# A nanobody against a bacterial DUF1285 protein

A site that sets hydrocarbon beside charge poses two problems at once: a binder must cover the nonpolar surface closely while leaving the polar groups with partners. The bacterial DUF1285 domain-containing protein presented such a site, with leucines and aromatic rings near glutamates and arginines. All structures and binding outcomes described here came from computation, and none was measured.

Target sequence: MTDRLESLAGSVPSAAQKSPPPLERWHPPLSGDIDIRIAADGSWYHEGGRIRRAPLVALFASILRREDDGDYYLVTPVEKWRIQVELHPLVVTEINRRDDTLYARLNTGTEVAIGADNALFLEPALGDVAAIHLPHGLSAVLTRAAWYRLVESAEARDGRLQVHSAGVWFPLQ

Starting nanobody, the first lead: QVQLQESGGGLVQPGGSLRLSCAASGSKTPPLLMGWYRQPPGKQREWVATILIPRYTWYADSVKGRFAISRDNAKNTVYLQMNDLKPEDTAVYYCNADGTDEESWGQGTQVTVSS

Computed backbone of the complex, before any changes:
């Protein structure tokens, strides 16, 4: 069990662990739909059963792509499979400032810098709680705890609450 | 609970081939992640190959190009085709399945590559 979790983390090729798979190079035909669902809270399900193992979720997230049709796919060099995503496929669990940059830790264990490349926006479906744009058409919504930490870093500016990260100001209202 | 049963091990000369099989039972839903590990004599268990829904595969560097993992959903069976076998491939080979709540392991099958 413990050995399996460490082994799973080590079984992914080193390039995939240090950098995401080159999803932009993979354009396989659609193979069909697979009964995988990402709920609004970021939980993953397969045929109604909760996928509880974080390393398995991280592995699936590493091959996830949103395409121009607005649908989400698990993609390999030879196949792609449509899945269901209720709102955002990923979740920001922690917000930490380092120098002039806010960093968001995802439920997959990865960390991204909030800025021009991973821009913050407000999600109206959740009462204007923040979300961030991610590569491959993905997005991550902040948990309530991460949202509170984001607001703690904000300043009143131009008559509204804003937050600065990596040279960019983002409105929170 | 998924039960795993390996078969196909044996003695083979260097350069030869073997096909290992891993039959899964005890669950109607096939596991999302299955793979092969091996334990060489006197060494720790090491990863060999993985197959993830439905045919995403990857391999340890030491076996890449020589081994191929595949699955037959109708038989609920995963295979490891091992070609161009070398003495360093000698090990007990274990099948592994990772389900939604817990993983399952087989009892292993011995592969010996010797002249």

Residues are numbered sequentially along each chain, without an antibody numbering scheme.

## CDR1, CDR2 and the nonpolar surface

The Leu33→Trp mutant was predicted to bind more weakly than the current lead. This CDR1 leucine had rested against the target's helical residues Leu8 and Leu56. The mutant could not be placed reliably, so crowding by the indole remained only a possibility.

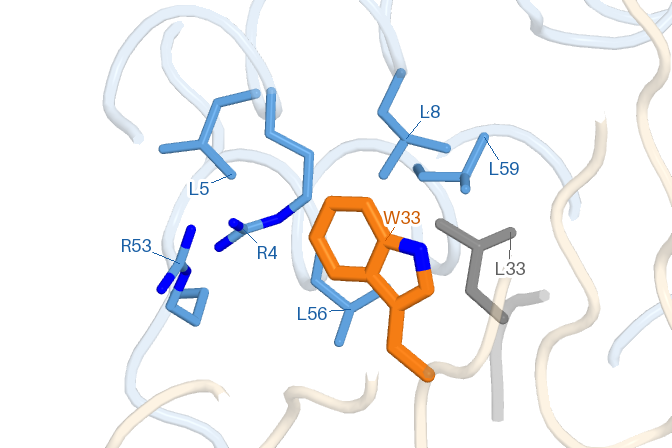
Leu33→Trp near target Leu8, Leu56 and Leu59, with the old side chain gray, the new one orange and target residues blue. Each close-up shows one of several predicted models, with close polar atoms joined by dashes; the discussion ignores those that don't recur across predictions.

Leu32→Tyr with Trp58→Asp was a predicted loss for binding. Leu32 had touched target His46 and Phe60, while Trp58 in CDR2 had covered target Pro13 and Leu59 and hydrogen-bonded to the Ser11 backbone. Both edits brought polar groups to largely nonpolar contacts, but no dependable pose emerged to distinguish their effects.

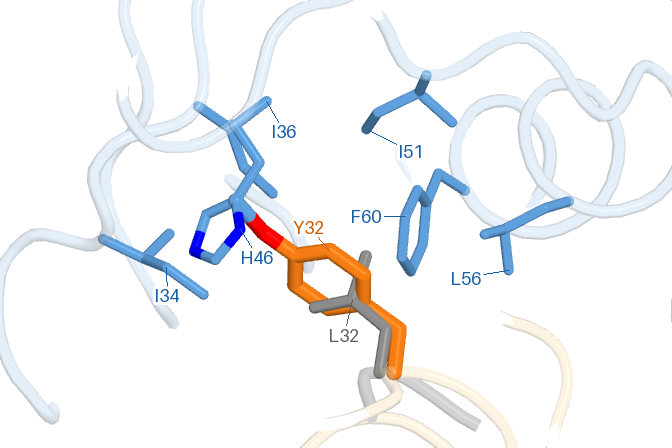
Leu32→Tyr beside target His46, Ile51 and Phe60.

In simulations, the Leu32→Ala, Ile53→Gly mutant was predicted to bind less favorably than the current lead. Its pose was also uncertain. Shortening these side chains plausibly uncovered target His46 and Phe60, met by Leu32, and Ile34, met by Ile53.

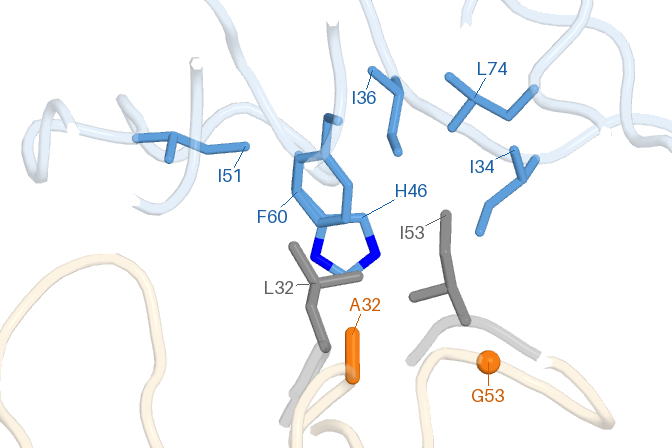
Leu32→Ala and Ile53→Gly, laid onto the earlier pose, near target Ile34, His46 and Phe60.

The Pro54→Phe mutant was predicted to be a far stronger binder and became the current lead. The CDR2 proline had reached target Glu79 and Trp81, whereas phenylalanine lay among Ile34, Ile63, Leu74 and Trp81. The ring appeared to fill a hydrophobic pocket that proline had left largely empty. Elsewhere, binder Tyr37 and Thr50 gained contacts with target Leu8 and Val12, although Arg55 lost its backbone hydrogen bond to target Glu79.

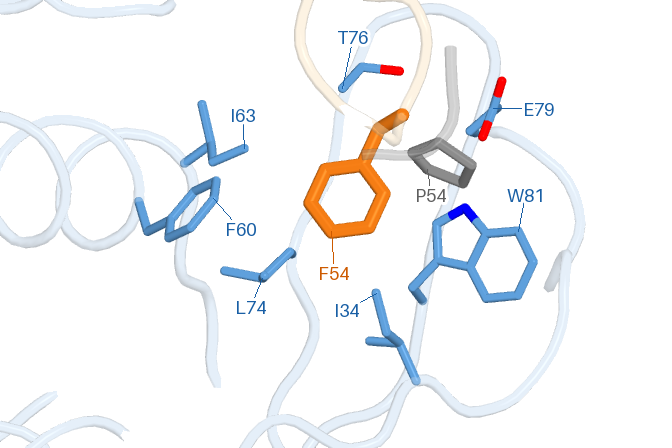
Pro54→Phe among target Ile34, Ile63, Leu74 and Trp81.

Leu33→Phe with Leu52→Gly was computed to be about binding-neutral and was not retained. Glycine gave up Leu52's contact with target Phe60, while Phe33 extended from target Leu56 to Leu59 and Phe60. One side chain may have covered what the other vacated.

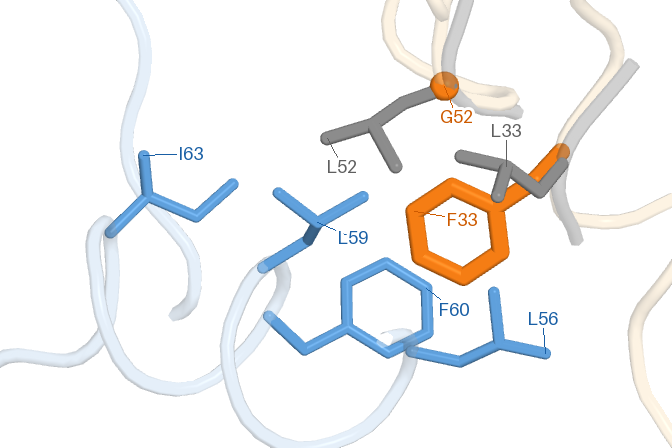
Leu33→Phe and Leu52→Gly near target Leu56, Leu59 and Phe60.

## The charged loops of the target

The Arg55→Asn, Thr100→Asn mutant was modelled as binding more favorably and became the current lead. Asn55 replaced a salt bridge to target Glu79 with a hydrogen bond. In CDR3, Asn100 kept threonine's backbone pairing with target Arg52 and added hydrogen bonds to the backbones of His46 and Gly49. An amide suits such exposed peptide groups, though neither edit could be credited alone.

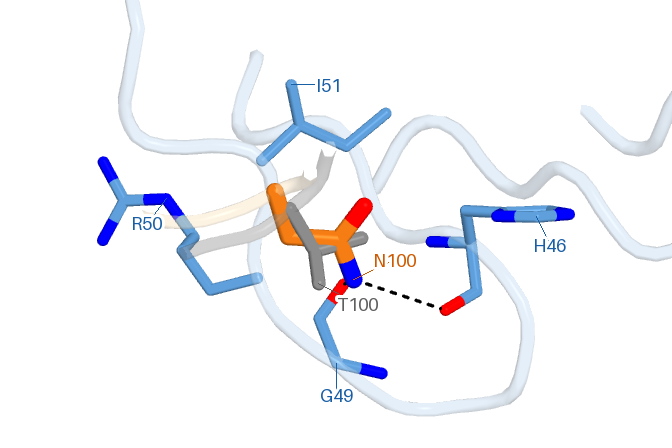
Thr100→Asn beside target His46, Gly49, Arg50 and Ile51.

The Leu33→Glu, Asp98→Gln mutant was predicted to be a far weaker binder. Leu33 had been nestled against target Leu8, Ala9, Leu56 and Leu59; glutamate instead paired with target Arg53. Gln98 still touched that arginine but lacked aspartate's salt bridge, and the pose shifted. The relocated ion pair apparently did not repay the lost hydrophobic contact.

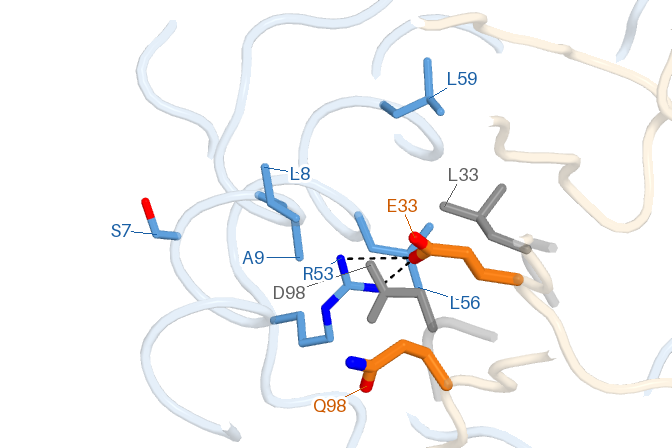
Leu33→Glu and Asp98→Gln near target Leu8, Arg53 and Leu56.

Thr29→Tyr with Pro30→Arg was a predicted gain, and this mutant became the current lead. Threonine had touched target Glu47, and tyrosine reached Gly49 as well. Proline had only grazed target His46, whereas Arg30 formed a salt bridge and a backbone hydrogen bond with Glu47. Together the edits seemed to give CDR1 a better hold on this acidic loop.

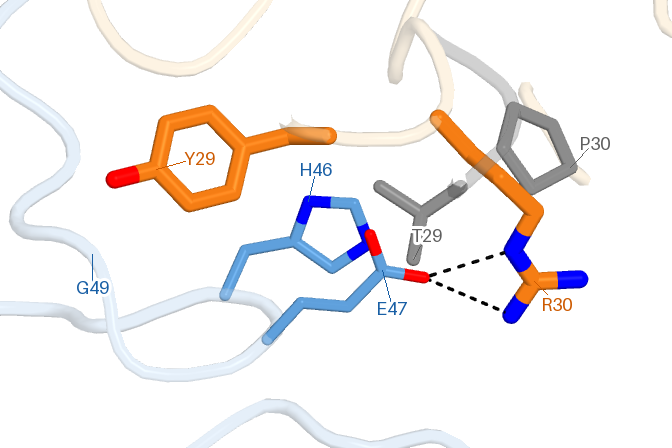
Thr29→Tyr and Pro30→Arg near target His46, Glu47 and Gly49, with the old binder laid onto the new pose.

In simulations, the Asn100→Phe, Asp101→Trp mutant was predicted to bind far less favorably than the current lead. Phe100 leaned on target His46 and Ile51 but made none of asparagine's hydrogen bonds. Trp101 merely brushed target Arg52, formerly aspartate's salt-bridge partner. Aromatic bulk seemed a poor substitute for these polar pairings.

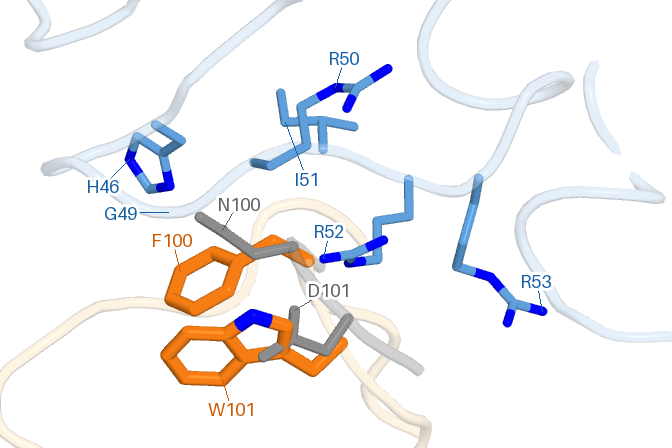
Asn100→Phe and Asp101→Trp near target His46, Ile51 and Arg52.

The Ile53→Tyr, Asp101→Tyr mutant was computed to bind far more weakly. Neither tyrosine settled against the target, and both Ile53's contact with target Ile34 and Asp101's salt bridge to target Arg52 were lost. Binder Arg30 also lost its salt bridge, suggesting a disturbance beyond the edited sites.

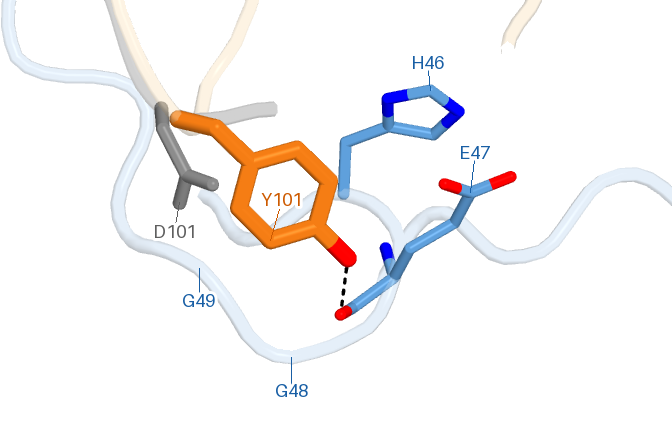
Asp101→Tyr near target His46, Glu47 and Gly49, with the old binder laid onto the new pose.

Arg30→Ser with Asp98→Glu left predicted binding about the same, and the current lead stayed. Serine lost the salt bridge to target Glu47 but hydrogen-bonded to it through both side chain and backbone. Glu98 preserved the ion pair with target Arg53 and reached the backbones of Leu8 and Ala9. Either both edits were tolerated or their effects offset each other.

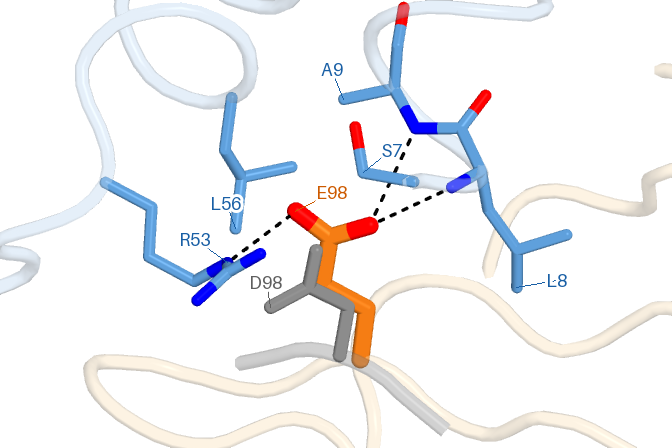
Asp98→Glu near target Leu8, Ala9 and Arg53.

## The CDR2 turn and the surrounding contacts

The Asn55→Gly mutant was computed to bind less favorably than the current lead. Asn55 had made a backbone hydrogen bond to target Glu79, which glycine scarcely reached. Since glycine retains the same backbone groups, the loss may have reflected a more flexible turn.

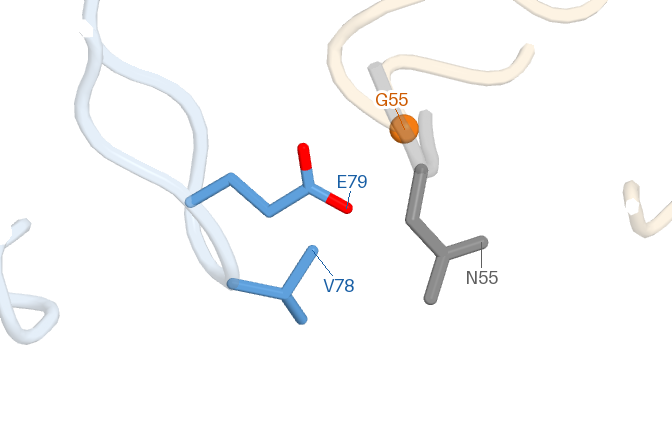
Asn55→Gly beside target Val78 and Glu79.

The Leu52→Ile, Asn100→Glu mutant was predicted to be a far weaker binder. Isoleucine met target Leu59 in place of Phe60. Glu100 still bonded to target His46 and Arg52 but lost the hydrogen bonds to the His46 and Gly49 backbones, plausibly because a carboxylate cannot donate to carbonyls. Binder Arg30 also lost its bonds to target Glu47.

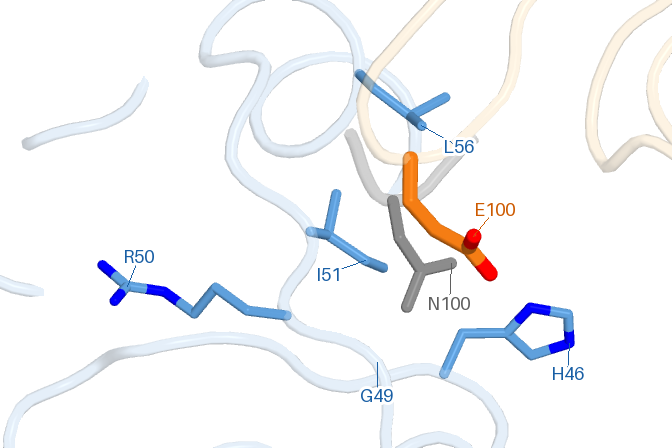
Asn100→Glu beside target His46, Gly49 and Ile51.

Phe54→Ile was about binding-neutral in the predictions and was not carried forward. Isoleucine kept the contacts with target Leu74, Thr76 and Trp81 but not with Ile34 or Phe60, and neighboring binder Ile53 took up Phe60. The pocket therefore seemed to need hydrophobic volume more than an aromatic ring.

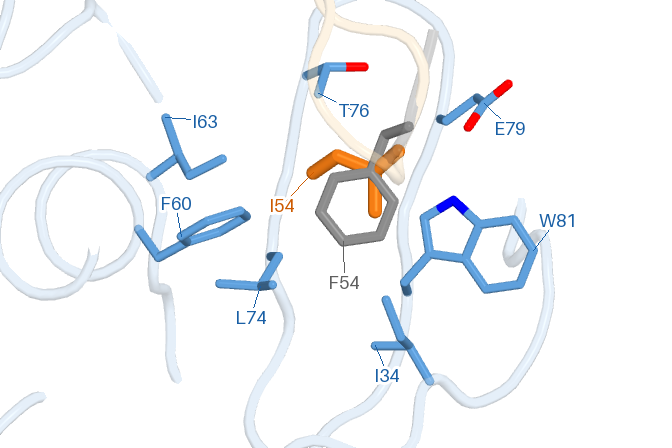
Phe54→Ile among target Leu74, Thr76, Trp81 and Phe60.

From simulations of the complex, the Tyr29→Gly, Glu103→Asp mutant was expected to bind less favorably than the current lead. Glycine gave up tyrosine's cover of target Glu47 and Gly49, and binder Arg30 lost its bonds to Glu47. Asp103 exchanged a contact with target Ser7 for a salt bridge to Arg53, which apparently did not compensate.

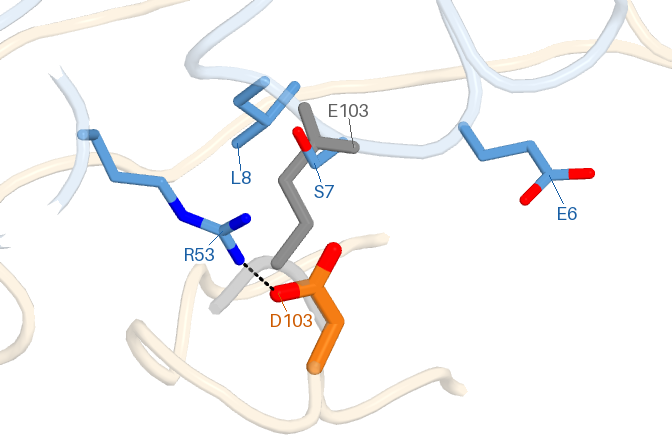
Glu103→Asp near target Ser7 and Arg53.

Leu33→Trp, now made on the current lead, gave a far weaker predicted binder. Tryptophan touched target Leu8 and Ser11 but abandoned Ala9, Leu56 and Leu59. Framework Tyr37 also lost its contact with target Leu5 and its hydrogen bonds to the Glu6 and Leu8 backbones. A space that had accepted phenylalanine alongside Gly52 seemed too tight for an indole.

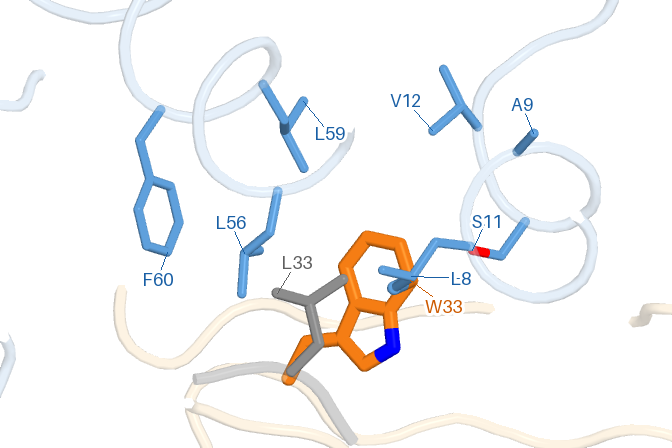
Leu33→Trp among target Leu8, Ser11, Leu56 and Leu59.

Tyr56→Thr with Asn100→Thr was a predicted loss, and the pose shifted. Tyr56 had lain against target Trp26, Thr76 and Pro77; threonine hydrogen-bonded to Thr76 and Glu79 but left both rings uncovered. Thr100 kept the backbone pairing with target Arg52 while losing the bonds to His46 and Gly49. Either change could have been responsible.

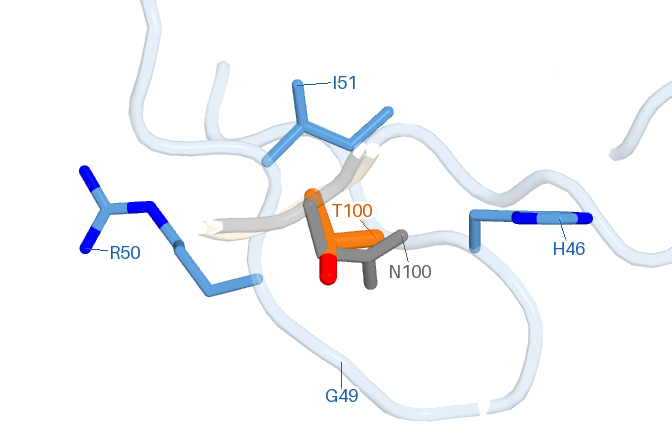
Asn100→Thr beside target His46, Gly49 and Ile51.

## The interface as a whole

The best design carried Thr29→Tyr, Pro30→Arg, Pro54→Phe, Arg55→Asn and Thr100→Asn. Its interface was modelled with confidence, and it was predicted to bind far better than the starting nanobody.

Final sequence: QVQLQESGGGLVQPGGSLRLSCAASGSKYRPLLMGWYRQPPGKQREWVATILIFNYTWYADSVKGRFAISRDNAKNTVYLQMNDLKPEDTAVYYCNADGNDEESWGQGTQVTVSS

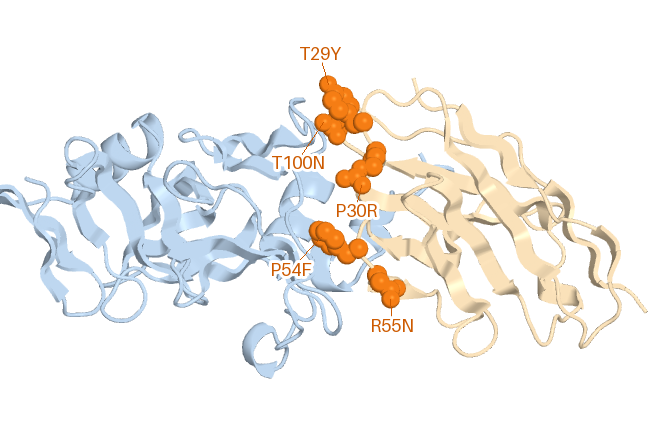
The final complex, with the target pale blue, the binder pale orange and side chains that differ from the start as orange spheres.

The predictions favored a hydrophobic center. Binder position 54 was best served by phenylalanine or isoleucine in the pocket lined by target Leu74 and Trp81, and position 33 by leucine against target Leu8, Leu56 and Leu59. Binder Leu32, Ile53, Tyr56 and Trp58 extended this nonpolar cover, although they were tested only in paired edits.

Around that center, the predictions favored matched polar partners. Binder Tyr29 and a hydrogen-bond donor at 30 met target Glu47, Asn55 met Glu79, and Asn100 met the backbone of His46 and Gly49. Acids at binder positions 98 and 101 paired with target Arg53 and Arg52, respectively, though the evidence for most of these roles also came from paired edits.

The predictions argued against tryptophan at binder position 33, proline at 54 and glycine at 55. Less directly, they disfavored a charge at 33, aromatic rings at 100 or 101, and any new ion pair bought at the cost of close nonpolar contact.